Sequence edits in an antibody Fv modelled against an alphaproteobacterial ubiquinone-binding protein

The binder, an antibody Fv, covered two neighboring features on a ubiquinone-binding protein from Alphaproteobacteria. One was a short loop with its flanking strands, bearing basic and hydrophobic side chains. The other was a helical stretch with a nonpolar face and polar edges.

Target sequence: MPRIRVSETLPFSAMQIYDLVIDVEKYPQFLPWCVKARAWDQQPGQFLAELTVSFKGLRESFQTLDVVVPGKKVEINLKSGPFQYLVSTWIFTENNGTTSVDFFIDFKFDSRMKEMIMGPVFSQVSKQMIGAFRKRAQALYGQGGR

Starting design: VH: EVKLEESGGGLVQPGGSMKLSCAASGFSKNDNQRDWVRQSPEKGLEWVAEIESKDPDDAIHYAESVKGRFTVSRDDSKSSVYLQMNSLRAEDTGIYYCSGLVFLYWGQGTLVTVSA VL: QVVLTQSPGIMSASPGEKVTITCSASSSVDFIYWFQQKPGTSPKLWIYSTSKLASGVPARFRGSGSGTSYSLTISRMEAEDAATYYCQQRLEDPPTFGGGTKLEIK

The two are predicted to dock like this:
Amino acid sequence: MPRIRVSETLPFSAMQIYDLVIDVEKYPQFLPWCVKARAWDQQPGQFLAELTVSFKGLRESFQTLDVVVPGKKVEINLKSGPFQYLVSTWIFTENNGTTSVDFFIDFKFDSRMKEMIMGPVFSQVSKQMIGAFRKRAQALYGQGGR
Amino acid sequence: EVKLEESGGGLVQPGGSMKLSCAASGFSKNDNQRDWVRQSPEKGLEWVAEIESKDPDDAIHYAESVKGRFTVSRDDSKSSVYLQMNSLRAEDTGIYYCSGLVFLYWGQGTLVTVSA
Amino acid sequence: QVVLTQSPGIMSASPGEKVTITCSASSSVDFIYWFQQKPGTSPKLWIYSTSKLASGVPARFRGSGSGTSYSLTISRMEAEDAATYYCQQRLEDPPTFGGGTKLEIK
Repeated sequence: MPRIRVSETLPFSAMQIYDLVIDVEKYPQFLPWCVKARAWDQQPGQFLAELTVSFKGLRESFQTLDVVVPGKKVEINLKSGPFQYLVSTWIFTENNGTTSVDFFIDFKFDSRMKEMIMGPVFSQVSKQMIGAFRKRAQALYGQGGR
Repeated sequence: EVKLEESGGGLVQPGGSMKLSCAASGFSKNDNQRDWVRQSPEKGLEWVAEIESKDPDDAIHYAESVKGRFTVSRDDSKSSVYLQMNSLRAEDTGIYYCSGLVFLYWGQGTLVTVSA
Repeated sequence: QVVLTQSPGIMSASPGEKVTITCSASSSVDFIYWFQQKPGTSPKLWIYSTSKLASGVPARFRGSGSGTSYSLTISRMEAEDAATYYCQQRLEDPPTFGGGTKLEIK
């Protein structure tokens, strides 16, 4: 039911931000809600990923098929997990040394109980997603183009 | 059926001690996050303490008003959480609820009266 | 910590009347939760994520708001709606509750 779309212009190249988004196994280093992440079965333009999220020690894991266009798009499609559905996209548009980042997610947990516990937190984290990657990019790349 | 049951309340003098229990039944193994919340006419509902699901260790948090005086513990073999209350004050009087899965489920509450 | 101020503290409504209860936060929060409590019982989650009804909650209830201003609305009061309603925030630690609104039937 939550459908979230956020956009922000970041002072980094599209490839710089794209590289952070697809480096899924690094997510636990900078996303506090993510306690485990792995990626496997890399093929041209796609890979499988699994994230384990934690809220107050309550853990949920889900798997996705990530379909990518380097520096332009990441599509995230649910393969398994506690969701009736989950779909998410990242779109990157570079203009004169900065990048417009558009993040979209639409999800629904598969039980009313999990929706009541985890839904609001997952929505809050999703709204802050671009900001989390901005902070990571600043730590790794500096002040972006400066 | 999911159920939380508190016990151990009663009358106690200021400066005294009391231990509350919260027994859980019907929860999945990993669904053992709990909160203690108390209620009084003067302050309404007031969060007291939390114990997170073990991951990998217990993380326990306290309200400033009870820090140093109250201690939360867990016994997984009994599916139970406890609230040890020491140095009790009149303002600790109230109904103490055990709540689970981030305030989704609540027990019936147990009355604690701190009075001389 | 975030202070939630509910208004009114107590009110009465006749059957069929529209009821609005407000919850004001001392700083911006993204979500508010509402609990219903009847005398002699524990609180029950009533509205979560600002506007979503918990299981079994009648459709005459509505939650709304954003930022620092939130409300619970009953479109047509019924006798069974008489209860105390509490708002709650969990964005900032510690979680905090409003002071409650006692709703009585006339």

Binder residues are prefixed VH or VL, and unprefixed residues belong to the target. Numbering is sequential along each chain and follows no antibody scheme. All structures and effects on binding were computed, not measured, and reflect a model's assessment of the interface.

In the starting design, CDR-H2 lay against the target segment from Ser54 to Arg59, with salt bridges from VH Glu50 to Lys56 and from VH Asp55 to Arg59. VL covered the helical stretch from Arg112 to Gln124, and CDR-H3 reached both features. A script chose the edits and applied them to the best design so far.

(1) VH S53A, in CDR-H2, was favored by the calculation. The serine had formed a backbone-to-backbone hydrogen bond with Lys56 and rested against Gly57. Alanine kept both interactions and also reached Leu58, suggesting that a methyl group suited this nonpolar neighbor better than a hydroxyl-bearing side chain. Elsewhere, VH Gln33 lost contact with Lys56, and VL Leu91 with Gln124. The edit was carried forward.

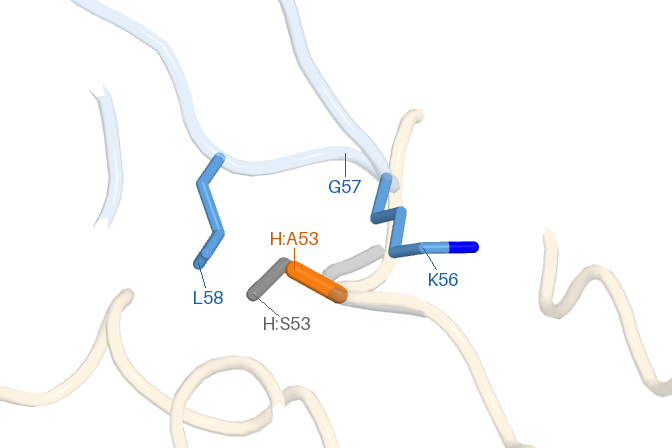
VH S53A is shown with the old side chain in gray, the new one in orange, and target residues Lys56, Gly57 and Leu58 in blue. Here and below, any dashes link polar atoms that lie close in one sampled model; the discussion ignores those that don't recur across predictions.

(2) With VL R90W, in CDR-L3, the modelled interface improved. The arginine had made no consistent contact with the target, whereas tryptophan lay against Phe55, Ile117, Pro120 and Val121. Its broad ring probably helped by covering the hydrophobic patch where strand and helix met. Around it, Ile117 exchanged contacts with VH Leu101 and VH Leu104 for one with VH Val102, and VL Phe31 reached Ser123. This mutant became the best design so far.

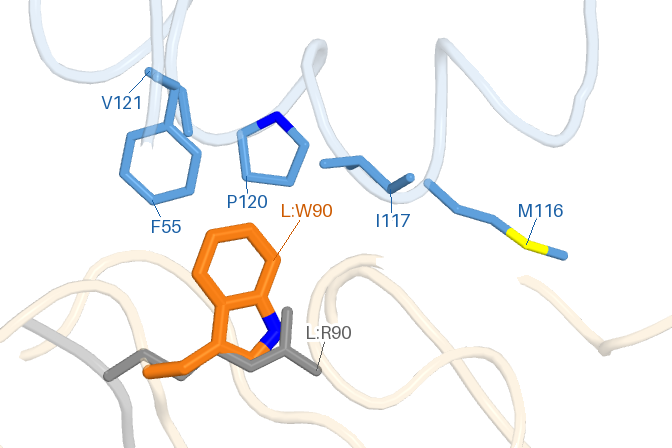
VL R90W is shown with target residues Phe55, Met116, Ile117, Pro120 and Val121.

(3) VL L53F, in CDR-L2, left predicted binding about the same. In the best design so far, the leucine had no stable target partner, and phenylalanine only grazed Arg112. VL Tyr48 gained a contact with Glu115, while VL Leu91 lacked one with Gln124. The larger ring apparently found little to cover at this edge of the site, and the edit was not kept.

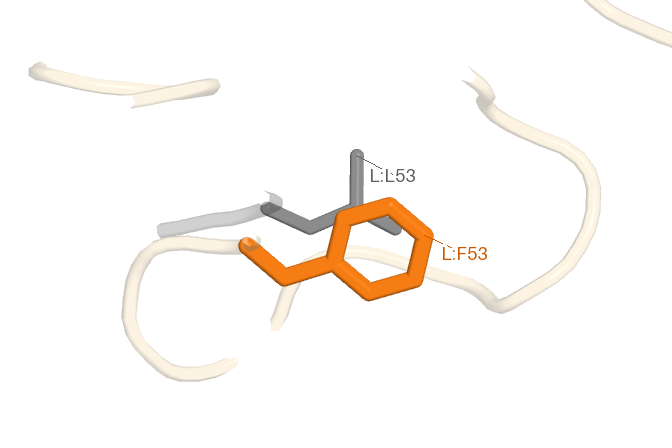
VL L53F is shown with no target residue near enough to be drawn.

(4) The VH V102A mutant, altered in CDR-H3, was predicted to bind worse. Valine had touched Phe55, Lys56 and Ile117, but alanine reached only Lys56. Shortening the side chain probably left the hydrophobic space between strand and helix underfilled. The hydrogen bond from VL Tyr33 to the Met116 backbone also disappeared, and new contacts, including VH Leu104 with Ile117, evidently did not compensate. Valine was retained.

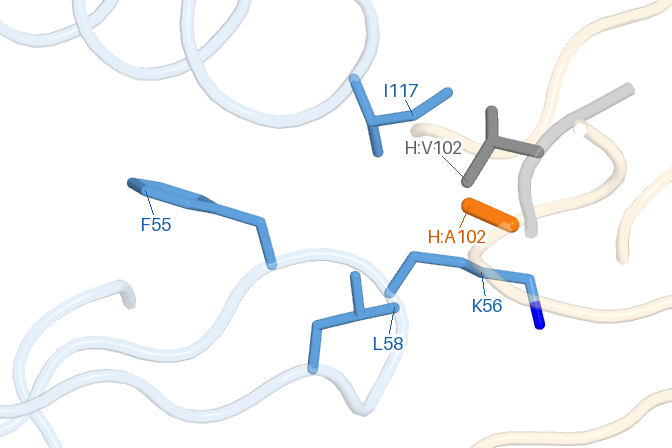
VH V102A is shown with target residues Phe55, Lys56, Leu58 and Ile117.

(5) The calculation was essentially indifferent to VL F31W, in CDR-L1. Phenylalanine had lain against Pro120 and Ser123, and tryptophan kept only the proline contact. Elsewhere, VL Leu53 gained a backbone hydrogen bond to Arg112. Extra aromatic surface seemed to offer no advantage beside Pro120, and the edit was set aside.

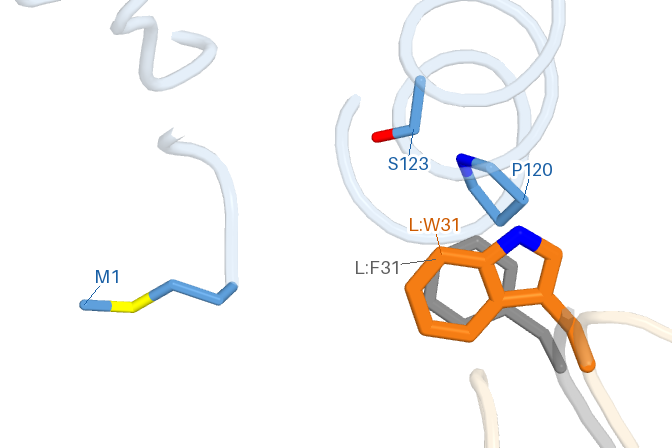
VL F31W is shown with target residues Met1, Pro120 and Ser123.

(6) VH N30D, in CDR-H1, made no appreciable difference to the modelled interface. Asparagine and aspartate both merely brushed Leu58, and no other contact changed. The added negative charge found no basic partner, which was consistent with a peripheral position. Asparagine stayed in place.

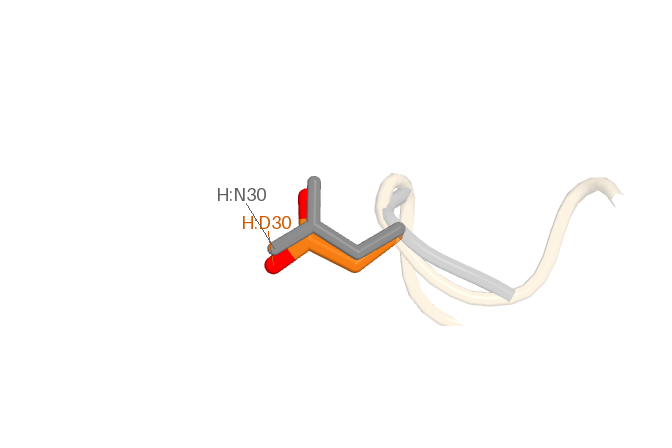
VH N30D is shown with no target residue within drawing range.

(7) VL Y48L, a framework edit, was strongly disfavored by the calculation. The tyrosine had rested on Met116. The mutant could not be placed reliably on the target, so the contacts of leucine were unknown. Aromatic rings often pair well with methionine, and the shorter, branched leucine may have failed to supply that surface, although an effect on the Fv's own structure was also possible. The edit was discarded.

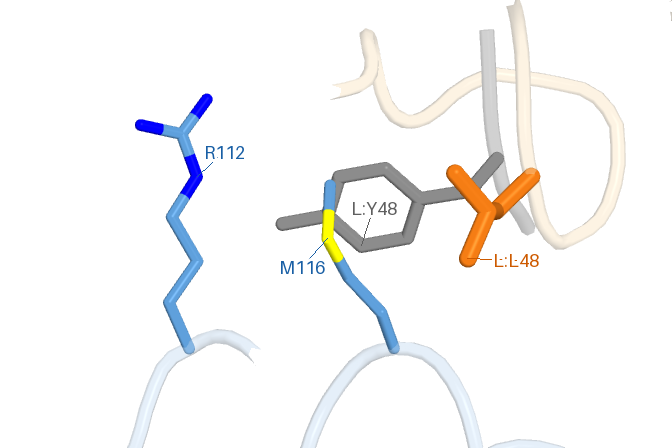
VL Y48L is shown with target residues Arg112 and Met116.

(8) The mutant VH V102I/VL F31V/VL P95T, spanning CDR-H3, CDR-L1 and CDR-L3, was predicted to bind better. VH Ile102 kept the valine's contacts with Phe55, Lys56 and Ile117 and added Leu58. VL Val31 still met Pro120 but no longer Ser123, and neither proline nor threonine at VL position 95 engaged the target consistently. Lys56 gained a salt bridge with VL Asp93 and lost its contact with VH Gln33. Fuller hydrophobic packing by isoleucine would fit the result for alanine in mutant 4, but the contributions of the three edits could not be separated. All three were carried forward.

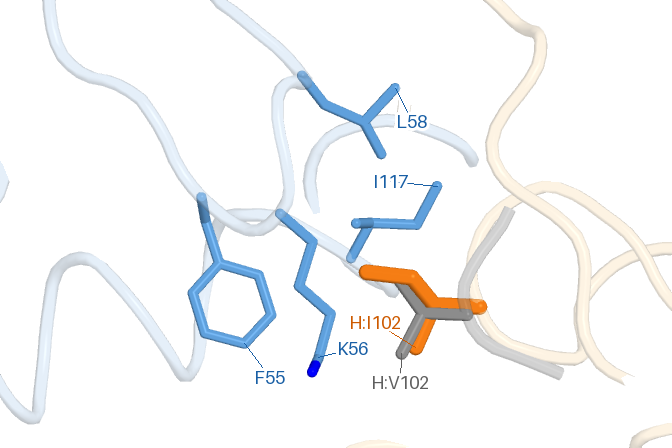
VH V102I is shown with target residues Phe55, Lys56, Leu58 and Ile117.

(9) With VH E52R, in CDR-H2, the modelled interface deteriorated sharply. Glutamate had lain alongside Lys56. Arginine did too, but it brought a positive charge close to that of the lysine, and VH Glu50 lost its packing against the same residue. Repulsion within the otherwise acidic surroundings of Lys56 was the likely cause. Glutamate was retained.

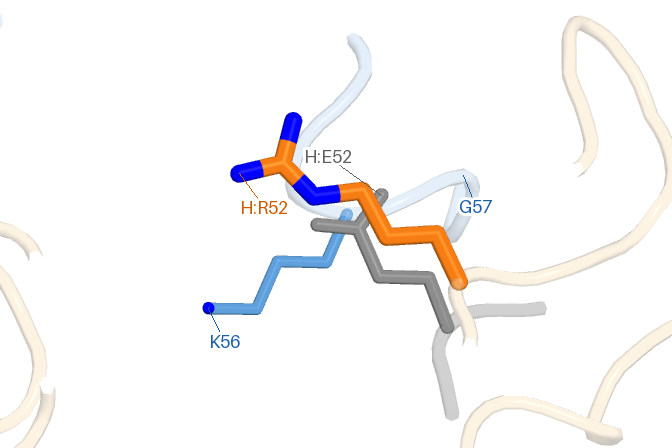
VH E52R is shown with target residues Lys56 and Gly57.

(10) The mutant VH E50P/VH L101M/VL D30N, spanning CDR-H2, CDR-H3 and CDR-L1, was predicted to bind far worse. VH Pro50 lost both the packing and the salt bridge that glutamate had made with Lys56. VH Met101 settled against Met113 and Ile117, which leucine had only skimmed, and VL Asn30 traded a salt bridge with Lys127 for a hydrogen bond to Gln124. Further along CDR-H2, VH Ala53 lost its hydrogen bond to Lys56 and its contact with Gly57. Arg59 lost its salt bridge with VH Asp55 and lay near the like-charged VH Lys54. Proline, which lacks a charge and restricts the backbone, may have disturbed this whole segment, but it was not tested alone. None of the edits was kept.

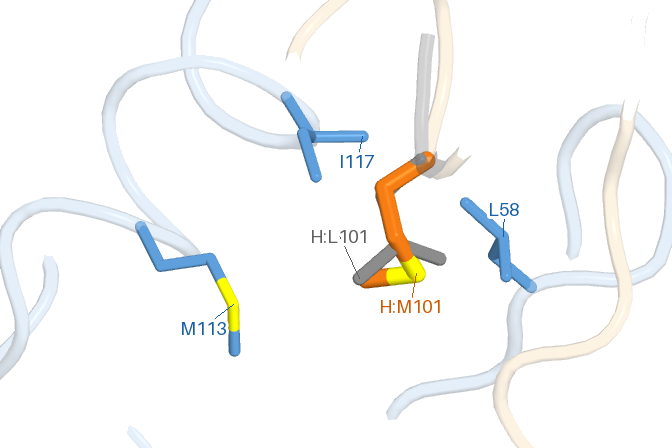
VH L101M is shown with target residues Leu58, Met113 and Ile117.

(11) VH A53H/VH D55Y/VL L91Y, in CDR-H2 and CDR-L3, was heavily disfavored by the calculation. Beforehand, VH Ala53 had fitted against Lys56, Gly57 and Leu58, VH Asp55 had paired with Arg59, and VL Leu91 had covered Pro120, Val121 and Gln124. No dependable arrangement of the mutant complex emerged. Each edit placed a bulkier ring at an existing contact, so crowding was plausible, though no single edit could be blamed. The best design so far was unchanged.

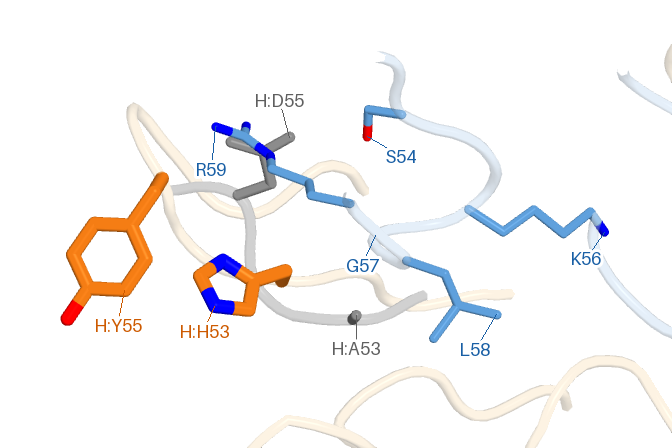
VH A53H/VH D55Y is shown with target residues Ser54, Lys56, Gly57, Leu58 and Arg59.

(12) With the framework edit VL Y48E, the Fv was predicted to bind much worse. Tyrosine had contacted Met116, but the position of the mutant on the target was too uncertain to assign new contacts. A carboxylate would be a poor partner for methionine and might also be repelled by Glu115. Since uncharged leucine had also fared badly, loss of the tyrosine side chain itself was the simpler inference. Tyrosine was kept.

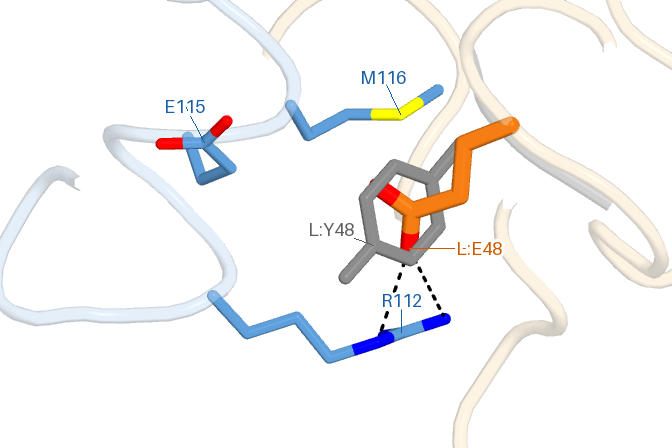
VL Y48E is shown with target residues Arg112, Glu115 and Met116.

(13) VL V31I, in CDR-L1, was disfavored by the calculation. Both side chains touched Pro120, and the differences lay in CDR-L3. There, VL Trp90 gained contact with Pro120 at the expense of Ile117, and VL Asp93 lost its salt bridge with Lys56. These indirect losses may have accounted for the result. Size alone was a doubtful explanation, because phenylalanine and tryptophan had behaved alike here in an earlier background. Valine remained.

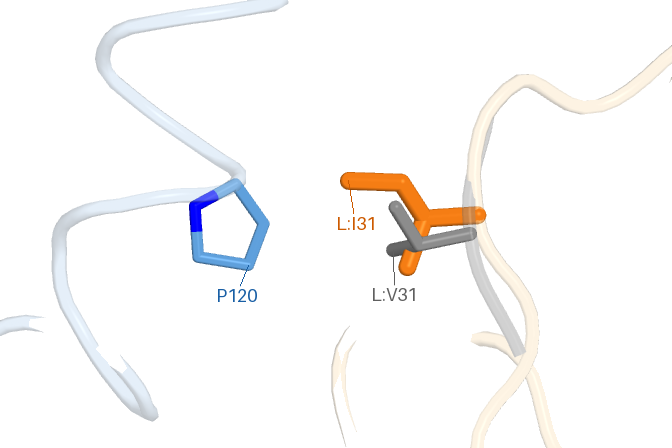
VL V31I is shown with target residue Pro120.

(14) With VH D55G, in CDR-H2, predicted binding was roughly unchanged. Aspartate had lain against Arg59 and formed a salt bridge with it, whereas glycine made no lasting contact. VL Leu53 gained a backbone hydrogen bond to Arg112. The salt bridge appeared dispensable, as can happen when a charge pair competes with water at the rim of an interface. Its loss alone was therefore unlikely to explain mutants 10 and 11. The edit was not adopted.

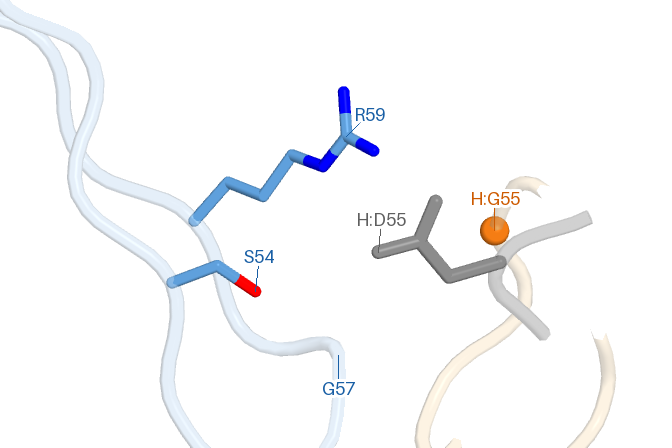
VH D55G is shown with target residues Ser54, Gly57 and Arg59.

(15) After VH A53G, in CDR-H2, the modelled interface deteriorated. Alanine had hydrogen-bonded to the Lys56 backbone and contacted Gly57 and Leu58, while glycine made only glancing contact with Lys56 and Gly57. Glycine can form the same backbone bond in principle, so the methyl group probably helped to hold the loop in position as well as supplying nonpolar contact. Alanine was retained.

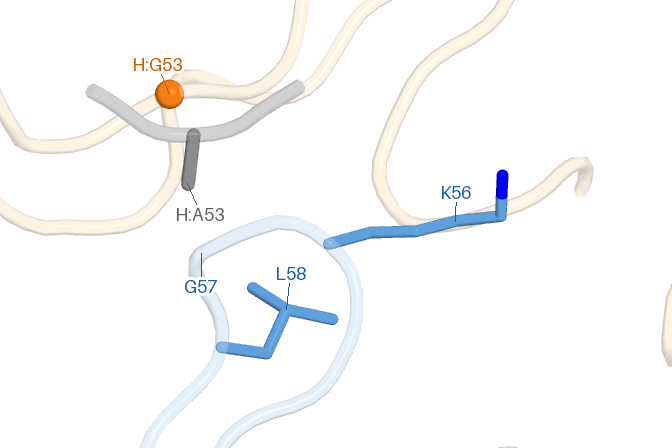
VH A53G is shown with target residues Lys56, Gly57 and Leu58.

(16) VL Y33R, in CDR-L1, was favored by the calculation. Arginine preserved the hydrogen bond that tyrosine had made to the Met116 backbone. VL Trp90 gained contact with Pro120, and VH Leu104 lost contact with Met113. A guanidinium group is a good donor to a backbone carbonyl, but the contacts did not clearly explain the gain. The edit was carried forward.

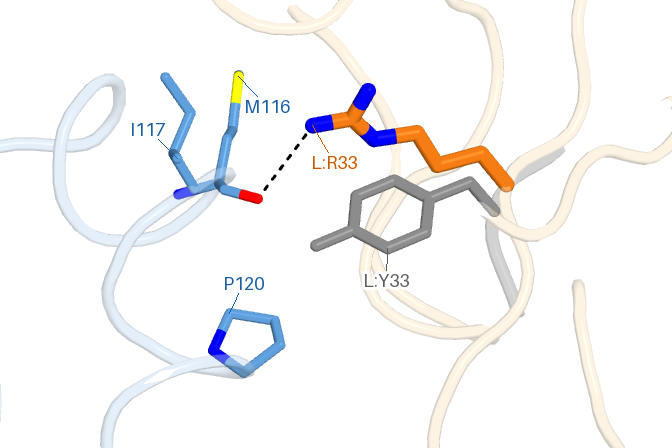
VL Y33R is shown with target residues Met116, Ile117 and Pro120.

Mutant 16 was the best design overall, carrying VH S53A/V102I and VL F31V/Y33R/R90W/P95T. It was predicted to bind far better than the starting design, and its interface was modelled with confidence.

Final design: VH: EVKLEESGGGLVQPGGSMKLSCAASGFSKNDNQRDWVRQSPEKGLEWVAEIEAKDPDDAIHYAESVKGRFTVSRDDSKSSVYLQMNSLRAEDTGIYYCSGLIFLYWGQGTLVTVSA VL: QVVLTQSPGIMSASPGEKVTITCSASSSVDVIRWFQQKPGTSPKLWIYSTSKLASGVPARFRGSGSGTSYSLTISRMEAEDAATYYCQQWLEDPTTFGGGTKLEIK

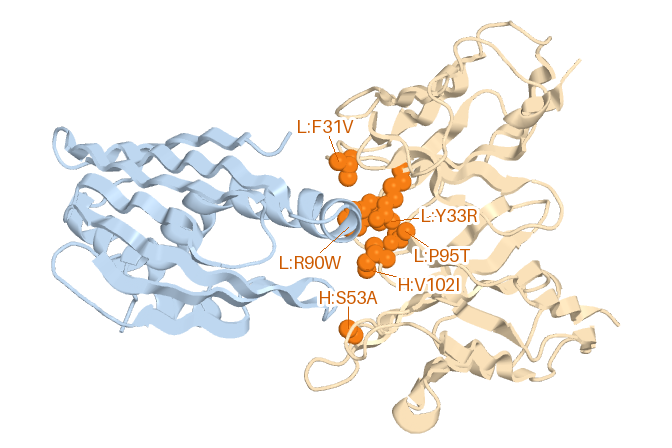
The whole final complex is shown with the target in pale blue, the binder in pale orange, and side chains that differ from the start as orange spheres.

Overall, the predictions favored a binder that filled the hydrophobic patch between the target's strands and helix. Tryptophan at VL position 90 covered Phe55, Ile117, Pro120 and Val121, and a branched aliphatic residue at VH position 102 spanned Phe55 and Ile117. At Met116, they favored tyrosine at VL position 48 for packing, and arginine over tyrosine at VL position 33 for the backbone hydrogen bond. The target's Lys56 sat among acidic side chains (VH Glu50, VH Glu52 and VL Asp93), with its backbone held at VH position 53, where alanine was preferred to serine or glycine. VH Ile102, VL Val31 and VL Thr95 improved on the starting residues as a set, so their separate predicted benefits remained uncertain.

The predictions argued against a positive charge beside Lys56, leucine or glutamate in place of VL Tyr48, trimming VH position 102 to alanine, and isoleucine at VL position 31. Proline or bulky rings in CDR-H2 were also disfavored, though tested only in combinations. The single edits at VH positions 30 and 55 and VL position 53 had little computed effect, suggesting that these positions carried little of the interface.